# Designing a minibinder for a PAS domain S-box protein

The target is a PAS domain S-box protein from Candidatus Saccharibacteria bacterium, or possibly one domain of it: MSEEFAYPNSFDDVVKLQQVPAVAIDHNSFFTFVNEMFTKTYGWTSDELLSQAVTRIMPEHMRNVHMVGFSRFLVTEQPRIIGKPVRVSIVCKNNEIMNVELFIISDKKDGQWRFAAIINPLMD

The starting design is a 94-residue helical minibinder: SFWEALKEMSIEERAKLHQKMVKEFNKKKKEAEKKMKAAGVDKRKILKELVYLLFEVYKKYGADEEDLIEMLEEFSDVLSEEDMEDILRRLREQ

A model of the two together, with the target as the first chain:
Amino acid sequence: MSEEFAYPNSFDDVVKLQQVPAVAIDHNSFFTFVNEMFTKTYGWTSDELLSQAVTRIMPEHMRNVHMVGFSRFLVTEQPRIIGKPVRVSIVCKNNEIMNVELFIISDKKDGQWRFAAIINPLMD
Amino acid sequence: SFWEALKEMSIEERAKLHQKMVKEFNKKKKEAEKKMKAAGVDKRKILKELVYLLFEVYKKYGADEEDLIEMLEEFSDVLSEEDMEDILRRLREQ
């Protein structure tokens, strides 16, 4: 029996979620959406993050890796982590680092990539 | 290094730099893809050219050769060693 967790199937499904932390970024990697559960869980308000680079919520050692990885995706359109759950770290507003499960969905709107993610804290 | 310089920048400065670099690359990408596809250039050669153009932008904004070599490792699954050496050689010539 496989473990089947019903991850969202589309960008729109992610941005509609209210009970799990969710965000979205544009093709420049800037936040376009931050839901209330994300704020409640990690402390960053929507006003603080909108139009800011996603690297703001990353540990320093991951920021450069993300810039290269994001650029690599724009060039190759070959995802490494998109569409599957991965374990990463996030920096909370209070500067605590939390381990989280990241699940990203991408699509194109008007010819431009956009990305939506659920980001659940890991308890174990 | 380029990466260390980024750490010293404010969030706003980093965001503006990232946005400027991405916009410049996307413009170059669009122009190059249009020309190369119209000329019937195969997909592998288009990919190689796009990586060159990306790295040209990074070099313009301060990445040195050591930074660029480190970045090329992120493309080792889609580029041959010969392709990566060719890209570095082209970047050195400019």

The site centres on a helical stretch of the target that presents nonpolar Met67, Val68 and Val75 among polar residues such as Asn64, Ser71 and Arg72. Ser29, Phe30 and Arg80 lie nearby. Swaps always refer to binder residues, and each variant is built on the current lead and compared with it.

All structures and outcomes here come from computer predictions, and none is measured.

## 1. Does the Trp3Phe/Ile11Leu/His18Phe variant show enhanced predicted affinity over the starting design?

Yes, predicted affinity is enhanced, and this variant becomes the current lead. In helix 1, Phe3 keeps tryptophan's contacts with target Asn64 and Val68, loses Met67 and adds a backbone hydrogen bond with Asn64. In helix 2, Leu11 reaches target Arg63 as well as Arg56. Phe18 gives up histidine's hydrogen bond to target Ser29 and lies against Met67 and Phe70, a plausible fit for a nonpolar ring. Binder Lys29 also gains a hydrogen bond to the backbone of target Leu74 and a salt bridge with Glu77. No single swap can take the credit.

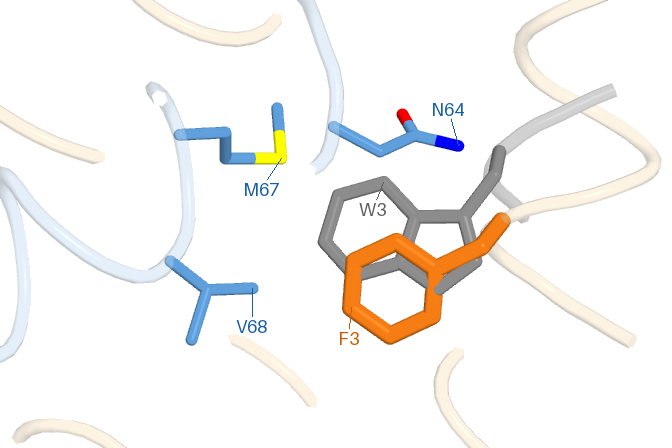
Trp3Phe beside target Asn64, Met67 and Val68, with the old side chain gray, the new one orange and target residues blue. Throughout, dashed lines are the polar contacts of just the one model drawn; only those that persist from model to model count as bonds in the text.

## 2. How does Leu11Trp affect the predicted thermodynamic favourability of binding?

It is essentially unaffected in the model, so Leu11 stays. Tryptophan still rests against target Arg56 but loses leucine's contact with Arg63. The extra bulk appears to offer nothing here.

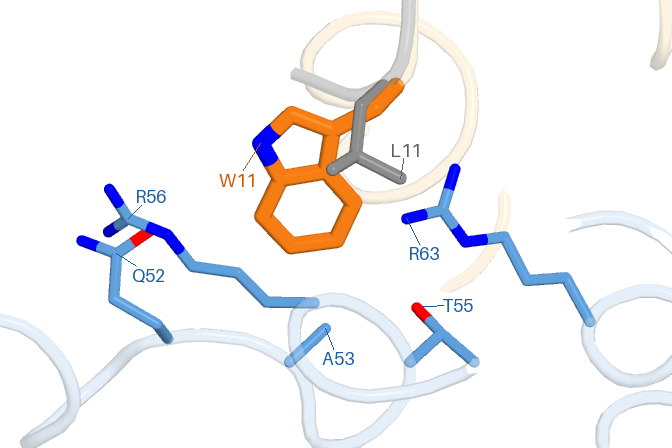
Leu11Trp with target Arg56, Arg63 and nearby residues.

## 3. Is Phe18Tyr predicted to help, hurt or be neutral?

It is predicted to hurt, and Phe18 stays. Tyrosine keeps target Met67 but trades Phe70 for Thr55. Binder Gln19 gains contacts around target Ser51 to Ala53, while Phe3 and Leu6 lose their hold on Val68 and Met67, respectively. The added hydroxyl may suit this nonpolar patch poorly and shift the binder.

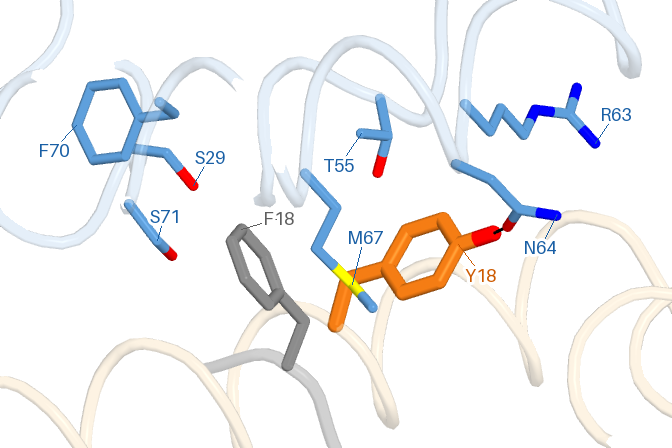
Phe18Tyr among target residues including Thr55, Met67 and Phe70.

## 4. Is predicted binding lower or higher after Phe3Ile?

It is predicted to be lower, so the swap is dropped. Phenylalanine meets target Asn64 and Val68, whereas isoleucine only grazes Asn64. Binder Leu6 loses target Met67, and Lys29 loses its hydrogen bond and salt bridge. A shorter, branched side chain probably cannot cover the same surface.

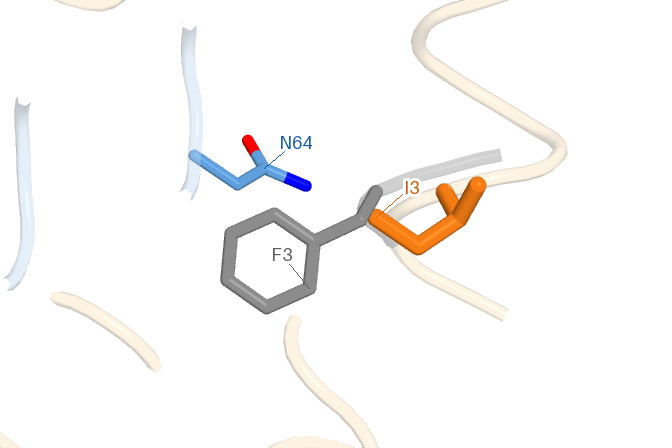
Phe3Ile near target Asn64, with the old binder laid onto the new pose.

## 5. What consequence does Gln19Lys have for predicted binding?

Modelled binding becomes stronger, making this variant the current lead. Glutamine in helix 2 lies against target Phe30, and lysine keeps that contact while also reaching Asn28. No salt bridge appears, so its long, flexible chain may matter more than its charge.

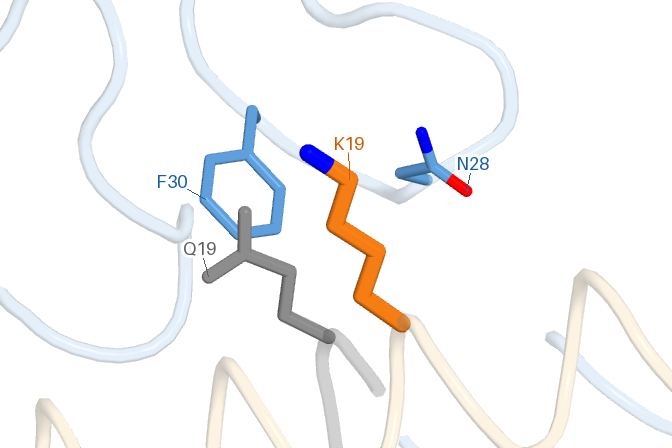
Gln19Lys beside target Asn28 and Phe30.

## 6. Does Ala15Thr/Asn26Arg/Leu50Gln enhance predicted affinity over the current lead?

No, predicted affinity is diminished, and none of the swaps is kept. Thr15 touches target Phe30 as alanine does, and Gln50 in helix 3 stays at the fringe of target Val75. Arg26 turns a faint contact with target His27 into hydrogen bonds with His27 and Asn28, but binder Lys19 loses Asn28. New hydrogen bonds do not guarantee a gain, though the swap responsible for the decline is unclear.

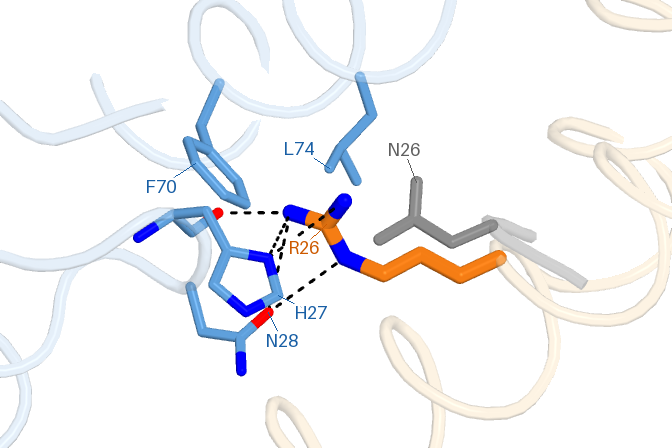
Asn26Arg with target His27, Asn28, Phe70 and Leu74.

## 7. How does Phe18Leu/Leu50Ile/Tyr58Ile affect the predicted favourability of binding?

It goes down sharply in the model, and the current lead stands. The binder cannot be placed reliably, so the new contacts are unknown. In the current lead, Phe18 covers target Met67 and Phe70, Leu50 skims Val75, and Tyr58 meets Met67 and hydrogen-bonds to Ser71. Removing both aromatic rings may leave too little support around Met67, but no swap is isolated.

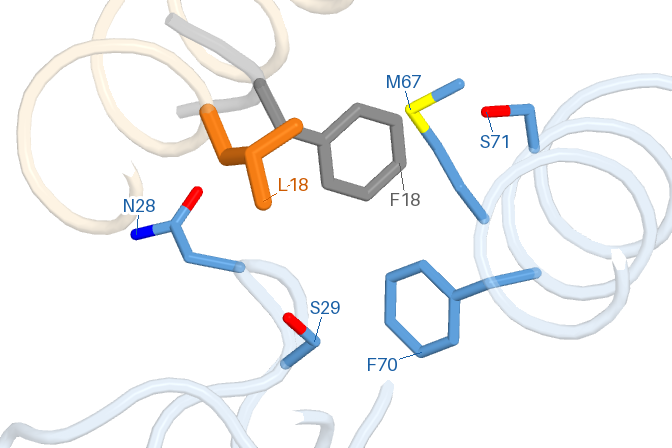
Phe18Leu with target residues including Met67, Phe70 and Ser71.

## 8. Would the prediction rate Val51Thr as helpful, harmful or neutral?

It comes out neutral, and Val51 stays. In helix 3, valine and threonine both make only slight contact with target Val75. A similarly shaped polar residue seems tolerable at such a marginal position.

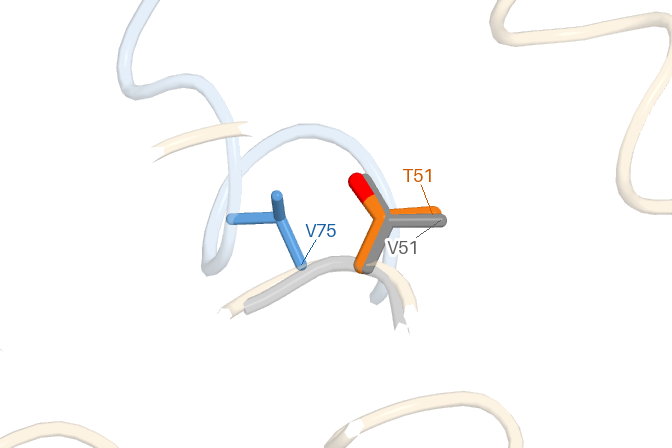
Val51Thr near target Val75.

## 9. Is predicted binding lower or higher after Lys29Met/Glu74Asp/Asp77Gln?

It is predicted to be much lower, and the variant is discarded. Met29 touches target Leu74 but loses lysine's hydrogen bond there and its salt bridge with target Glu77. In helix 4, the shorter Asp74 keeps a backbone hydrogen bond with target Arg72 but loses Val68 and Arg80. In the following loop, neutral Gln77 gives up aspartate's salt bridges with target Arg72 and Arg80. The combined loss of charge pairing is a likely cause, though each swap's share is unknown.

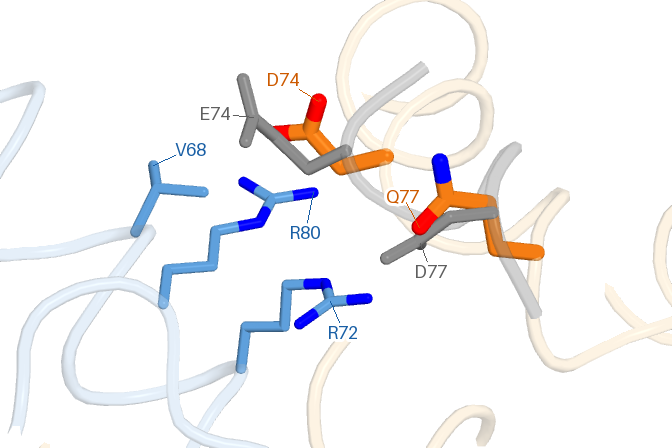
Glu74Asp and Asp77Gln with target Val68, Arg72 and Arg80.

## 10. What does Phe3Leu do to predicted binding?

Modelled binding becomes weaker, so Phe3 stays. Leucine preserves the contact and backbone hydrogen bond with target Asn64 but misses Val68. Binder Met71 picks up Val68, while Phe2 loses target Met67 and Arg14 loses its salt bridge with Glu60. Together with the isoleucine result, this suggests that position 3 benefits from an aromatic ring's reach.

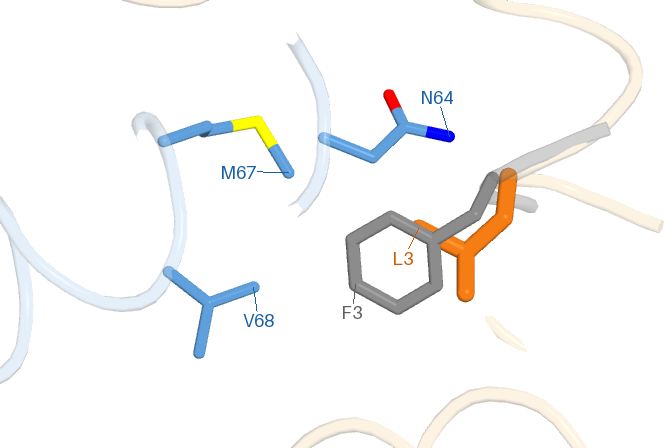
Phe3Leu beside target Asn64, Met67 and Val68.

## 11. Does the Asp77Glu variant show enhanced predicted affinity?

No, predicted affinity is comparable, and Asp77 stays. Both acids form salt bridges with target Arg72 and Arg80. The binder's loop and the flexible arginines can probably absorb the extra length while the negative charge remains.

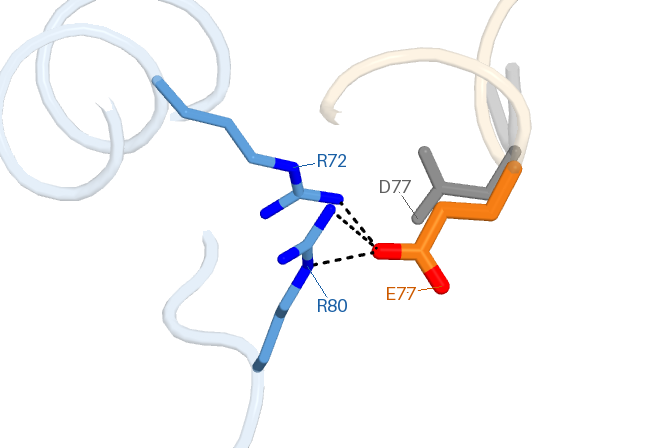
Asp77Glu with target Arg72 and Arg80.

## 12. How is the predicted favourability of binding affected by Phe75Arg?

It falls steeply in the model, and Phe75 stays. This helix 4 ring lies across target Arg72, Val75 and Thr76. Arginine keeps only Arg72, putting positive charges close together, and the binder's helix 2 loses contacts with target Phe30 and Leu74. Lost nonpolar contact and charge repulsion probably both contribute.

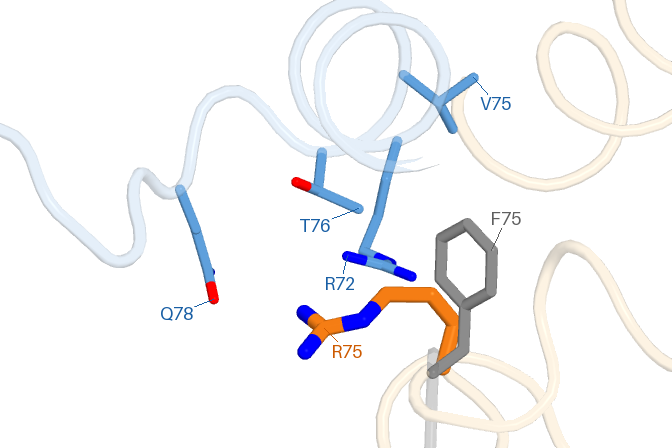
Phe75Arg with target Arg72, Val75, Thr76 and Gln78.

## 13. Is Ala15Ser predicted to help, hurt or be neutral?

It is predicted to be neutral and is not carried forward. Alanine in helix 2 rests against target Phe30, while serine lightly brushes Phe30, Ala53 and Thr55. Its hydroxyl finds no hydrogen-bond partner on the target, which may explain why it adds nothing.

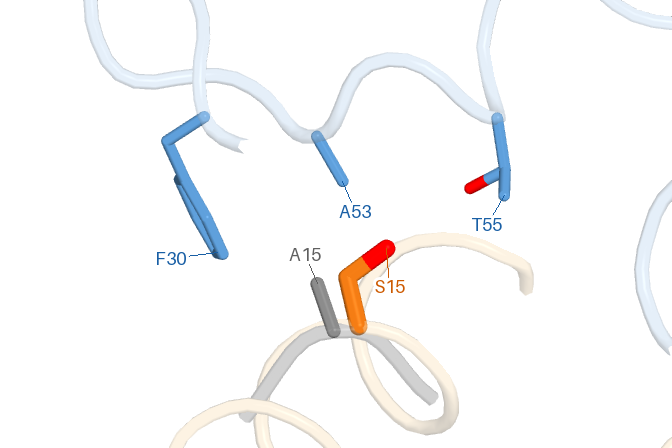
Ala15Ser near target Phe30, Ala53 and Thr55.

## 14. Is predicted binding lower or higher after Leu47Glu?

Neither; the prediction is essentially the same, and Leu47 stays. Leucine in helix 3 sits against target Val75 and Thr76, whereas glutamate only skims them and Gln78. Binder Leu50 and Val78 gain contacts with target Val75 and Thr76, respectively, perhaps making up the difference.

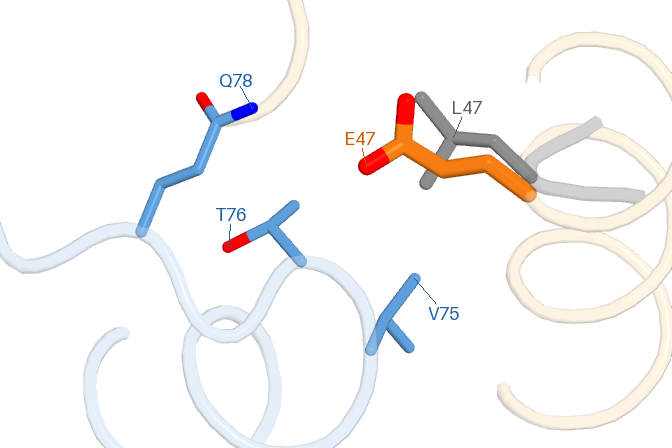
Leu47Glu near target Val75, Thr76 and Gln78.

## 15. What consequence does Ala15Gly have for predicted binding?

Modelled binding becomes stronger, and this variant takes over as the current lead. Alanine's contact with target Phe30 gives way to glancing contacts with Phe30 and Ala53. These do not explain the gain, and glycine usually makes a helix less stable. Removing the side chain may let helix 2 settle more comfortably against the target, which would fit the lack of benefit from serine or the threonine-containing variant.

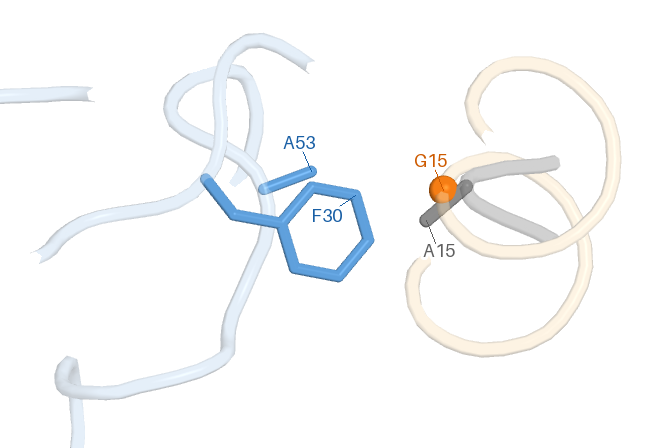
Ala15Gly near target Phe30 and Ala53.

## 16. Does Phe18Arg/Leu54Thr/Glu74Pro enhance predicted affinity over the current lead?

No, predicted affinity is greatly diminished, and the swaps are dropped. Arg18 keeps target Met67 and hydrogen-bonds to Ser29 and His66, but loses Phe70. In helix 3, Thr54 only grazes target Ser71 and Val75, where leucine sits snugly. Pro74 retains backbone hydrogen bonds with target Arg72 and Arg80 but loses Val68 and the Arg80 salt bridge. Helix 1 also loses contacts. The new polar links apparently cannot offset all this, though blame cannot be pinned on one swap.

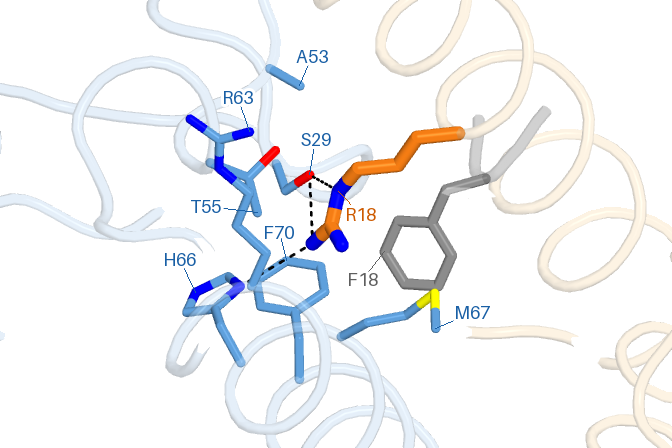
Phe18Arg among target residues including Ser29, His66, Met67 and Phe70.

## 17. How does Tyr58Phe affect the predicted thermodynamic favourability of binding?

It is about unchanged in the model, so Tyr58 stays. The helix 3 ring still lies against target Ser71, but its hydrogen bond goes with the hydroxyl. Binder Phe2 and Met21 also lose target Met67. That hydrogen bond seems dispensable when the ring remains.

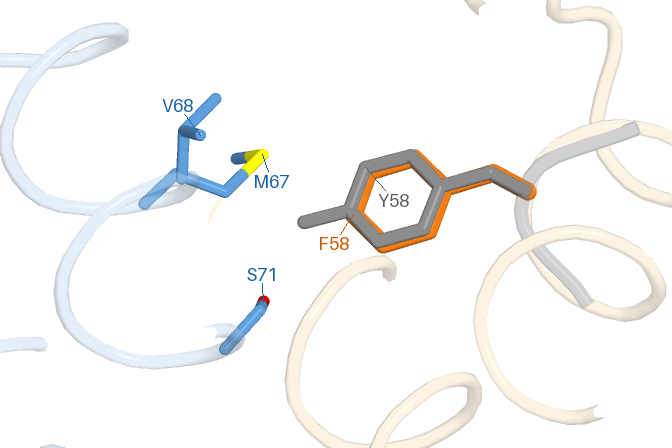
Tyr58Phe with target Met67, Val68 and Ser71.

## 18. Would the prediction rate Leu6Phe as helpful, harmful or neutral?

It comes out neutral, and Leu6 stays. Either side chain contacts target Met67 from helix 1. Binder Phe3 gains Met67 and Lys7 reaches target Glu60, while Met21 loses Met67. The larger ring seems to redistribute contacts without a net benefit.

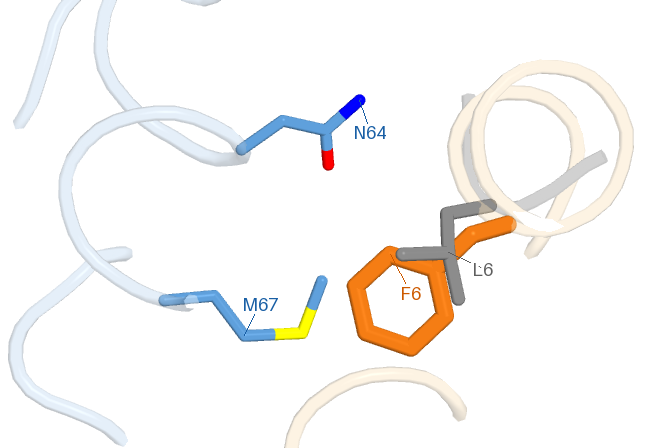
Leu6Phe beside target Asn64 and Met67.

## The best design

The overall best is variant 15, which carries Trp3Phe/Ile11Leu/Ala15Gly/His18Phe/Gln19Lys. It is predicted to bind far better than the starting design, and its interface is modelled with confidence.

Its sequence is: SFFEALKEMSLEERGKLFKKMVKEFNKKKKEAEKKMKAAGVDKRKILKELVYLLFEVYKKYGADEEDLIEMLEEFSDVLSEEDMEDILRRLREQ

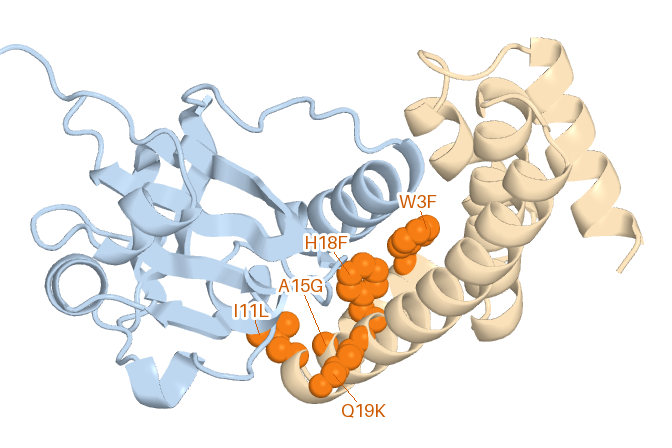
The final complex, with the target pale blue, the binder pale orange and side chains that differ from the start as orange spheres.

## What this target wants from a binder

The predictions favour nonpolar cover along the target's helical stretch, especially from phenylalanines. Binder Phe3 meets target Asn64 and Val68, Phe18 meets Met67 and Phe70, and Phe75 meets Arg72, Val75 and Thr76. Single swaps support each of these choices. Binder Leu6, Phe25 and Leu54 extend the cover, although of these only Leu6 is tested alone.

The predictions also appear to favour complementary charges: binder Glu74 and an acid at position 77 facing the target's Arg72 and Arg80 patch, and binder Lys29 facing target Glu77. The evidence for needing these charges comes from combined swaps. Near target Phe30, the preferred residues are glycine at binder position 15 and lysine at 19. Binder positions 6, 11, 47, 51 and 58 tolerate the single swaps tried, without gain.

The predictions argue against smaller aliphatic residues at binder position 3, an added hydroxyl at 18 and arginine at 75 beside target Arg72. They also discourage trading nonpolar contacts or salt bridges for extra hydrogen bonds.